User: What surface does this nanobody cover on its target, a Streptomyces RelE/ParE family toxin from a type II toxin-antitoxin system?

Target: MSADWHWDYDPDHEHVAGGIPGHVVAEVERLASQLVDLARTGIDVSDFGNGPRPGGLRRMDAAGGWFYFLVAPRATLIIIVRIVPPFDAL

Starting nanobody: QVQLVESGGGLVQPGGSLRLSCAASGFNFNDAFSNWVRQPPGKGLEWVSDITPHRGIETYVDSVEGRFTIIRDNDKKMVYLQMTSLKTEDTAVYYCAKDGFDPSGNYLYHEGQGTQVTVSS

This is the structural model for those sequences.
Amino acid sequence: MSADWHWDYDPDHEHVAGGIPGHVVAEVERLASQLVDLARTGIDVSDFGNGPRPGGLRRMDAAGGWFYFLVAPRATLIIIVRIVPPFDAL
Amino acid sequence: QVQLVESGGGLVQPGGSLRLSCAASGFNFNDAFSNWVRQPPGKGLEWVSDITPHRGIETYVDSVEGRFTIIRDNDKKMVYLQMTSLKTEDTAVYYCAKDGFDPSGNYLYHEGQGTQVTVSS
Repeated sequence: MSADWHWDYDPDHEHVAGGIPGHVVAEVERLASQLVDLARTGIDVSDFGNGPRPGGLRRMDAAGGWFYFLVAPRATLIIIVRIVPPFDAL
Repeated sequence: QVQLVESGGGLVQPGGSLRLSCAASGFNFNDAFSNWVRQPPGKGLEWVSDITPHRGIETYVDSVEGRFTIIRDNDKKMVYLQMTSLKTEDTAVYYCAKDGFDPSGNYLYHEGQGTQVTVSS
């Protein structure tokens, strides 16, 4: 029913995940894939995570750090825009 | 310092159109998310629309879908909100806002002073 959902980076993998430890990136991508799987089942994931207000940019903890994402239902897309690794992962 | 200056608000009849403008300075506009939020009378802030800085992906709250368009111009450091088919429920102070991050990854949020939009017969 909603099989078109995907996640991607904005602008791309190198800009967002470049220089981030591999295990942090892997966990972020796993969580993004889980969000996609939920969206594909028809669950509204637009308010998942944390943010200063309903809708808009969201945040989720991952691997001792966190990442920021946006849910774009019209594009059936979850967009990862920033990964912040924990200090001890550098 | 971050500055966001909104303009273009006013009084308009239902069904009318209005374009809000936002001039941005004091930060790396090309890497910041630009968004519009609004505050209806006696209510809290309500997110309206967002546009990603690089790929230009637009998102909208359901109540404005198909009627409002967010536009960003990276060269001029401007964000616009083109509003059409305005309803009395769209009456609010509209704020231009940016989402950004400091070097440590902490979320930074700034909004301007706002511009009043009043939709009334």

Model: It covers a hydrophobic patch formed by target L57, Y68, L70, I79 and V81, mostly on strands. Around it lie the target's acidic D8 and D10 and basic R53, R74 and R82. Numbering is sequential along each chain and follows no antibody scheme. Every structure and effect here comes from a computed prediction of the interface, unconfirmed by experiment.

User: With the starting nanobody as the baseline, what does P53K+R55K do?

Model: It comes out behind in the prediction. Binder K55 keeps the arginine's salt bridge to target D8 and hydrogen bonds to Y9 and D10, but no longer rests against P11. Binder position 53 has no stable contact either way. Either mutation could be responsible.

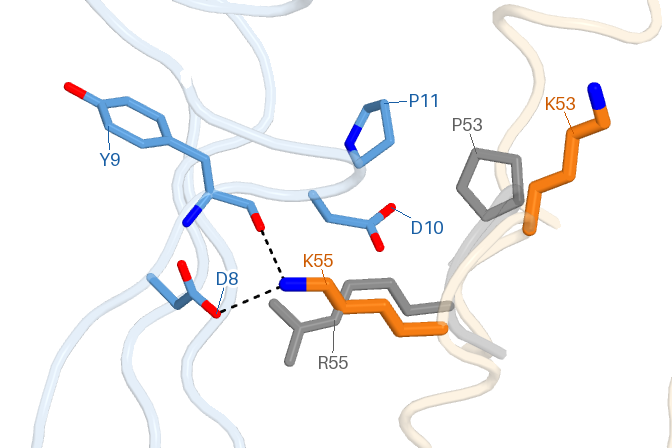
P53K+R55K is shown near target D8, Y9, D10 and P11, with old side chains gray, new ones orange and target residues blue. Here and below, any dashes link polar atoms that lie close in one sampled model; the discussion ignores those that don't recur across predictions.

User: And F33L+T52E?

Model: The pair is predicted to be neutral and is not kept. Binder residue 33 shifts from target V81 to G56, L57 and L70. E52 replaces a hydrogen bond to target D10 with a nearby like charge, while binder H54 and R55 gain polar contacts with that aspartate. Gains and losses may cancel.

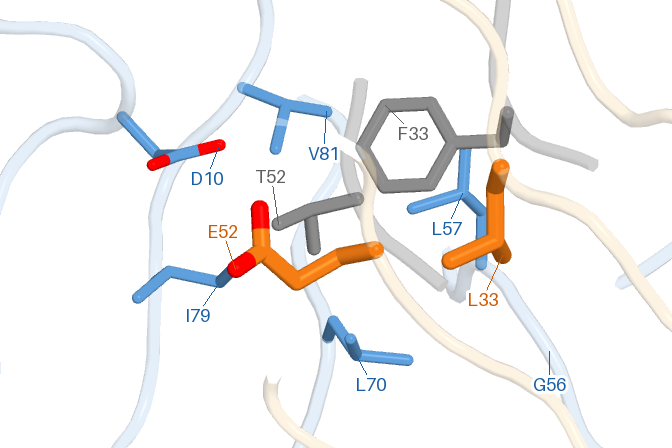
F33L+T52E appears with target D10, G56, L57, L70, I79 and V81.

User: What about G100N?

Model: It comes out ahead in the prediction and becomes the baseline. Neither residue touches the target consistently, so contacts do not explain the gain. Replacing a flexible glycine may steady the binder loop.

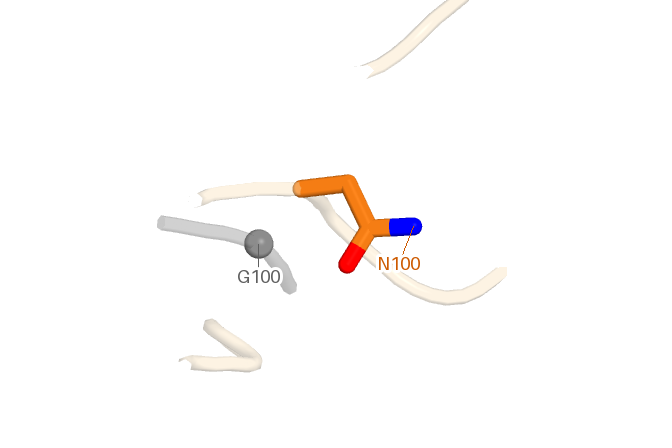
G100N is shown with no target residue close enough to draw.

User: How does A32V+R55K fare?

Model: This mutant is predicted to be deleterious. Binder K55 retains the contacts with target D8, Y9 and D10, and position 32 stays off the interface. Target L70 loses binder T59 and gains F33, a rearrangement that offers no clear cause.

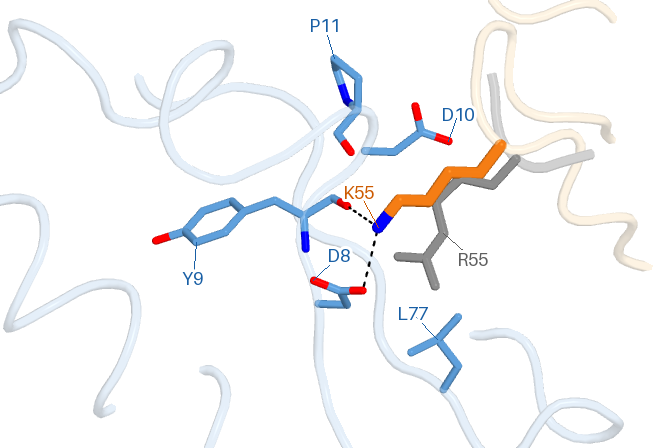
R55K is drawn beside target D8, Y9, D10, P11 and L77.

User: What happens with I57G?

Model: It comes out far behind in the prediction. Binder I57 lies against target I79, whereas glycine only grazes L70 and I79. Removing the side chain probably leaves a gap over the hydrophobic patch.

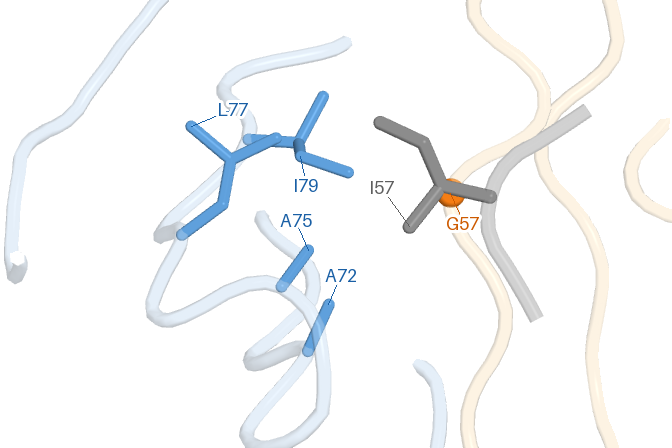
I57G is shown with target A72, A75, L77 and I79.

User: And E58Y?

Model: It is predicted to be neutral, so the baseline stands. Binder E58 has a salt bridge to target R74, while tyrosine merely brushes A72 and R74. That bridge seems dispensable, as exposed ion pairs often are.

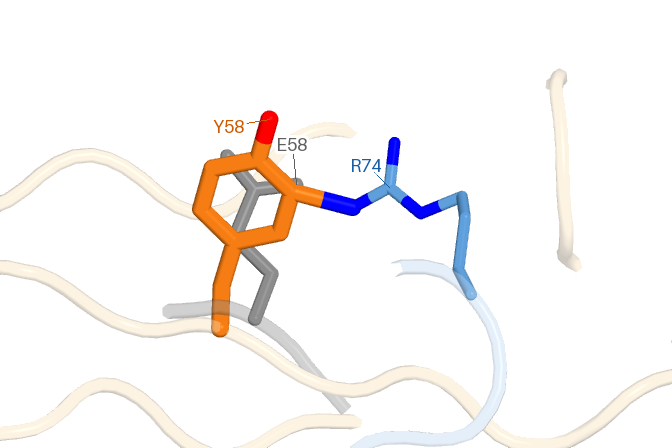
E58Y appears next to target R74.

User: What does T52H do?

Model: It is predicted to be strongly deleterious. Binder T52 hydrogen bonds to target D10, but the mutant cannot be placed reliably on the target, so its contacts are unknown. Since glutamate is tolerated here alongside F33L, the rigid ring may matter more than the lost bond.

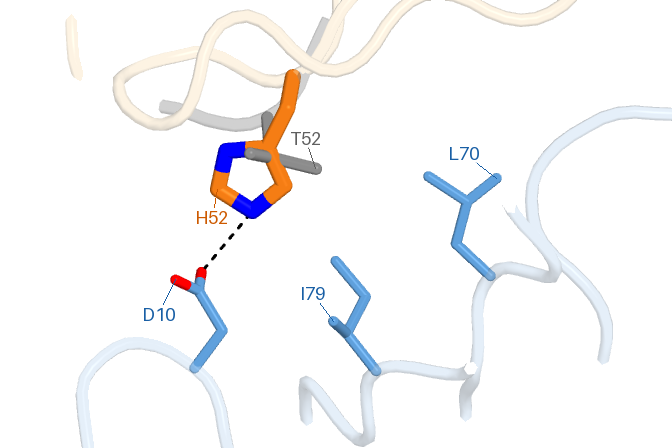
T52H is drawn with target D10, L70 and I79.

User: What about R55K alone?

Model: It comes out level in the prediction, and arginine stays. Lysine preserves the salt bridge to target D8, the hydrogen bond to the Y9 backbone and the contact with D10, so either long cation seems to serve. This points to A32V as the liability in its pair, and less firmly to P53K, whose baseline differs.

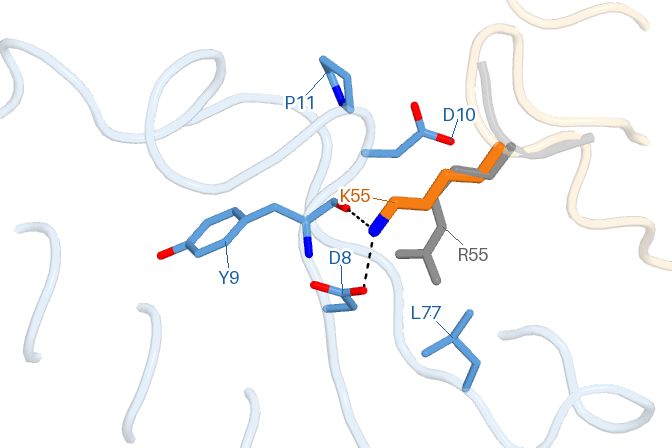
R55K is shown among target D8, Y9, D10, P11 and L77.

User: How does D50P+Y107E compare?

Model: It is predicted to be beneficial, and both mutations join the baseline. Binder P50 settles against target L70, which the aspartate only skims. E107 gives up the tyrosine's contacts with target P52, R53, L57 and Y68 and just reaches R59. Better nonpolar contact or attraction to that arginine could help, but neither mutation can take the credit alone.

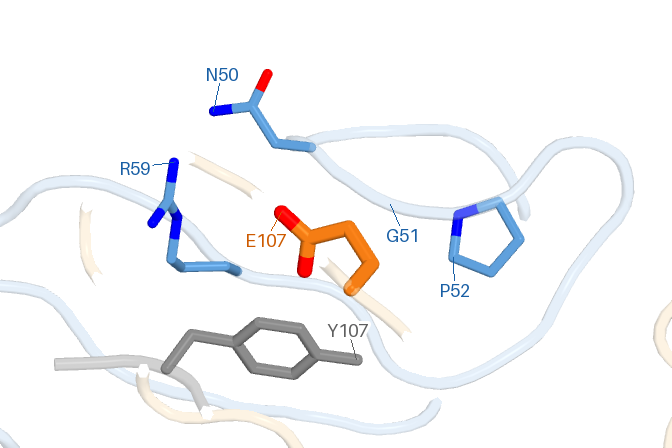
Y107E appears near target N50, G51, P52 and R59, with the old binder overlaid on the new pose.

User: And R55V?

Model: It comes out behind in the prediction. Valine still touches target D10 and P11, but loses the salt bridge to D8, the hydrogen bond to Y9 and the contact with I79. Given that lysine is tolerated, this acidic edge appears to favor reach and positive charge.

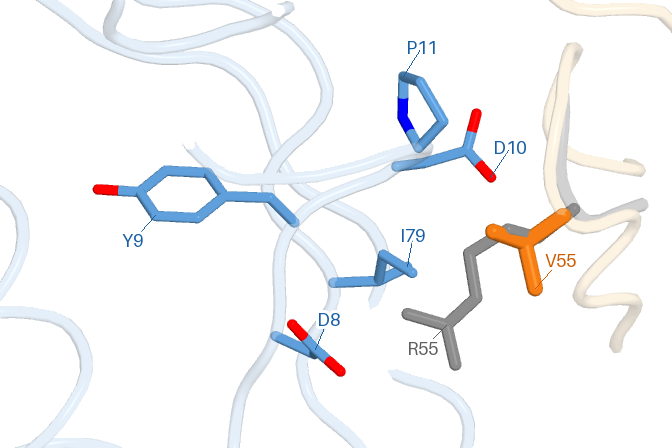
R55V is drawn with target D8, Y9, D10, P11 and I79.

User: What comes of R55K+I57F?

Model: The mutant is predicted to be strongly deleterious. Binder K55 keeps the bridge to target D8, and F57 touches target I79 as well as the isoleucine's current partner, L77, so the contacts do not explain the drop. Because R55K is neutral on an earlier baseline, a poorly fitting aromatic ring is the likelier cause.

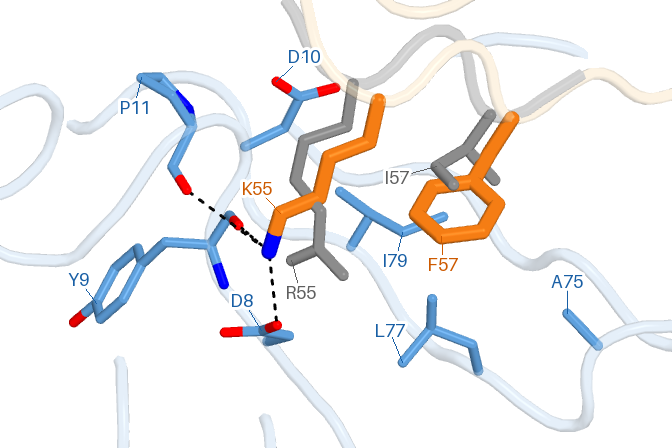
R55K+I57F is shown with target D8 through P11, A75, L77 and I79.

User: What about D99I+F101S?

Model: In the prediction it comes out far behind. Binder residue 99 trades a faint contact with target L57 for P54 and G55. S101 stays against target R82 but loses the phenylalanine's contact with Y68. That missing aromatic contact is a plausible cause, though removing the charge at 99 could also matter.

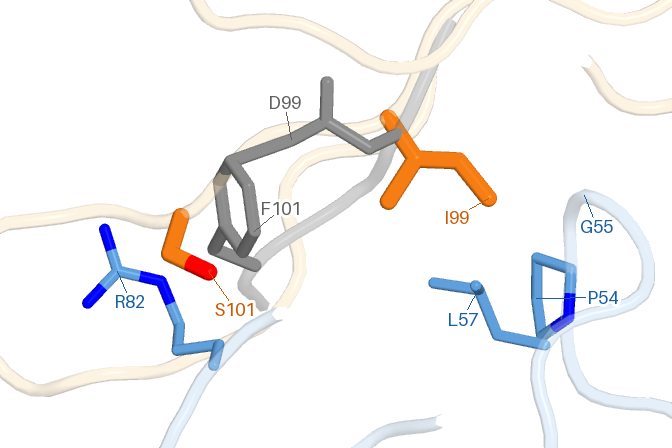
D99I+F101S appears with target P54, G55, L57 and R82, the old binder overlaid on the new pose.

User: And N100G+E107Y?

Model: This double reversion is predicted to be strongly deleterious. Binder Y107 regains target P52 and L57, and position 100 still has no lasting contact. Elsewhere, target D10 loses its packing with binder T52 and its backbone hydrogen bond with H54. The result fits the earlier benefit of N100, without separating the two mutations.

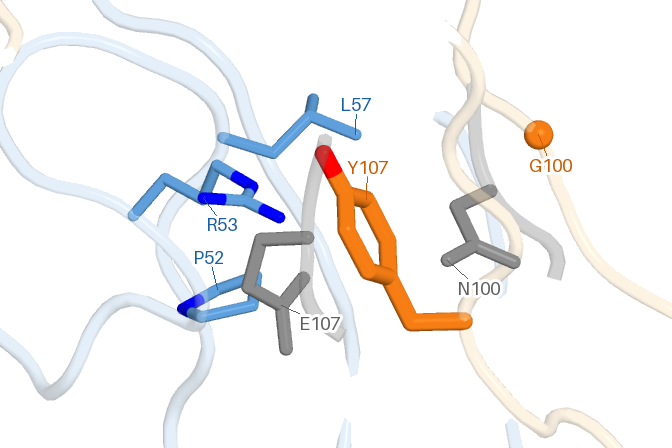
N100G+E107Y is drawn near target P52, R53 and L57, with the old binder superposed on the new pose.

User: What does S34M do?

Model: It comes out ahead in the prediction and is carried forward. Neither side chain engages the target, and binder E65 even loses some contact with target R74, so the interface gives no explanation. Methionine may fill space inside the nanobody and support the neighboring loop.

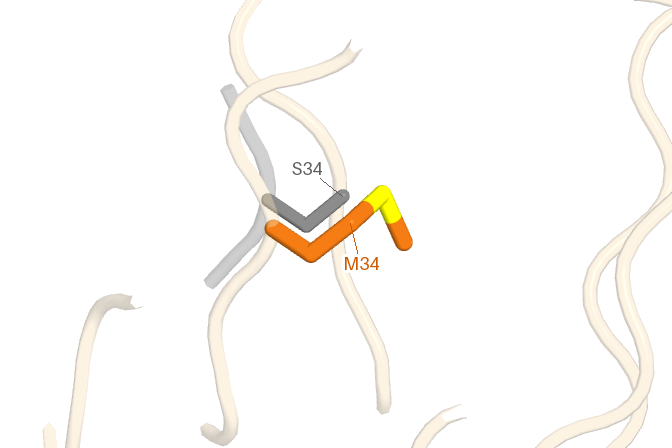
S34M is shown with no target residue within drawing range.

User: How about P50D?

Model: Restoring the aspartate is predicted to be deleterious. It hardly reaches target L70, which the proline sits against. Binder F33 also loses target L57, and binder T52 and H54 lose contacts with target D10, suggesting a looser fit in this setting.

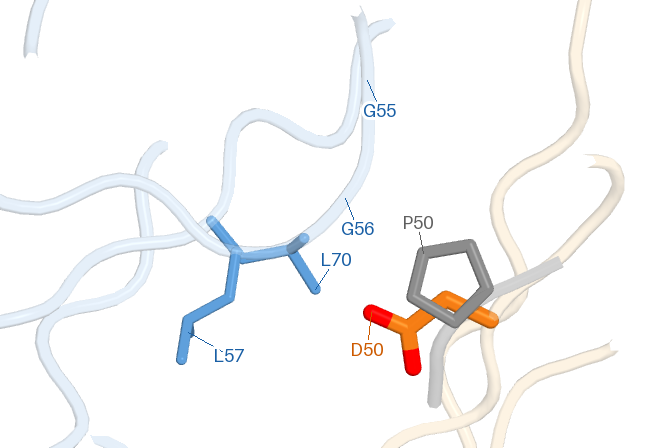
P50D appears with target G55, G56, L57 and L70.

User: And P103E?

Model: It is predicted to be neutral, leaving the baseline unchanged. Glutamate loses the proline's contacts with target R59 and W66. New contacts elsewhere, including a backbone hydrogen bond from binder G105 to target Y68, may compensate.

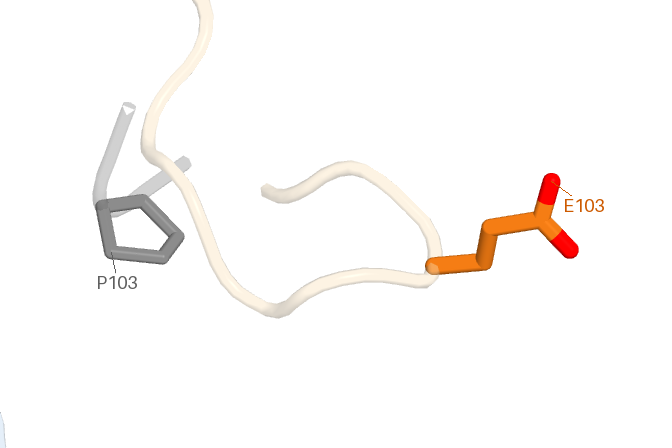
P103E is shown with the old binder overlaid on the new pose and no target residue near enough to draw.

User: What happens with F33V+P50D?

Model: It comes out ahead in the prediction and becomes the baseline. Binder V33 keeps target V81 but releases L57 and L70, while D50 now hydrogen bonds to the backbone of target L57 and lies against L70. Binder D31 also gains a hydrogen bond to target H15. Only F33V separates this mutant from P50D alone, so the smaller side chain may give the aspartate room to settle.

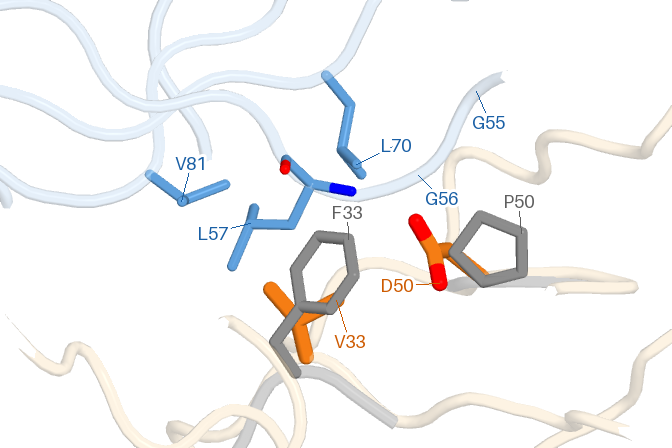
F33V+P50D is drawn with target G55, G56, L57, L70 and V81.

User: What about H54R?

Model: It is predicted to be strongly deleterious. Arginine keeps the backbone hydrogen bond to target D10 and the contact with P11, but no longer nestles against D10, and binder R55 slips off P11. Despite the acidic surroundings, the compact histidine seems to fit better than another long cation.

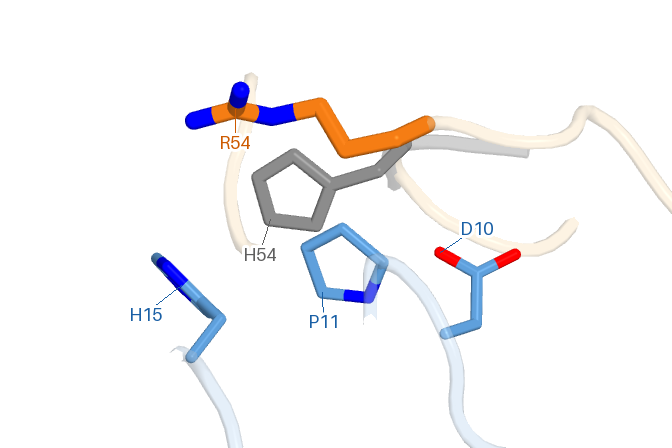
H54R appears beside target D10, P11 and H15.

User: Which design is best overall?

Model: The one carrying F33V+S34M+G100N+Y107E, with position 50 back at aspartate. It comes out far ahead of the start in the prediction, and its interface is modelled with confidence.

Final nanobody: QVQLVESGGGLVQPGGSLRLSCAASGFNFNDAVMNWVRQPPGKGLEWVSDITPHRGIETYVDSVEGRFTIIRDNDKKMVYLQMTSLKTEDTAVYYCAKDNFDPSGNELYHEGQGTQVTVSS

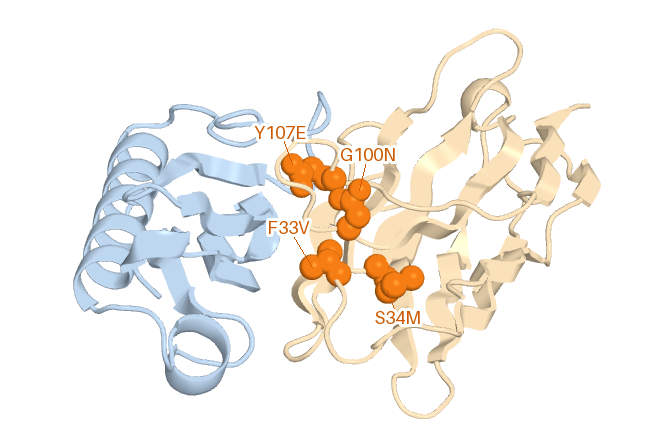
The whole final complex is shown with the target pale blue, the binder pale orange and side chains that differ from the start as orange spheres.

User: What does this target want from a binder?

Model: Along target D8 to P11, the predictions favor a long positive side chain at binder position 55, histidine at 54 and a small hydrogen-bonding threonine at 52. Over the hydrophobic patch, they favor a medium aliphatic residue at binder 57, against target L77, and probably an aromatic one at 101, against target L57, Y68, V81 and R82.

Binder positions 33 and 50 are best chosen together: proline at 50 suits F33, while aspartate does well beside the smaller V33. Binder M34 and N100 are favored without steady target contact, and E107 has support only in combination. At the rim, binder D31 meets target H15 and binder E65 pairs with target R74, though neither is varied, while binder 58 and 103 tolerate the substitutions tried.

The predictions argue against glycine and probably phenylalanine at binder 57, histidine at 52, arginine at 54, a short uncharged residue at 55, and the pair D99I+F101S.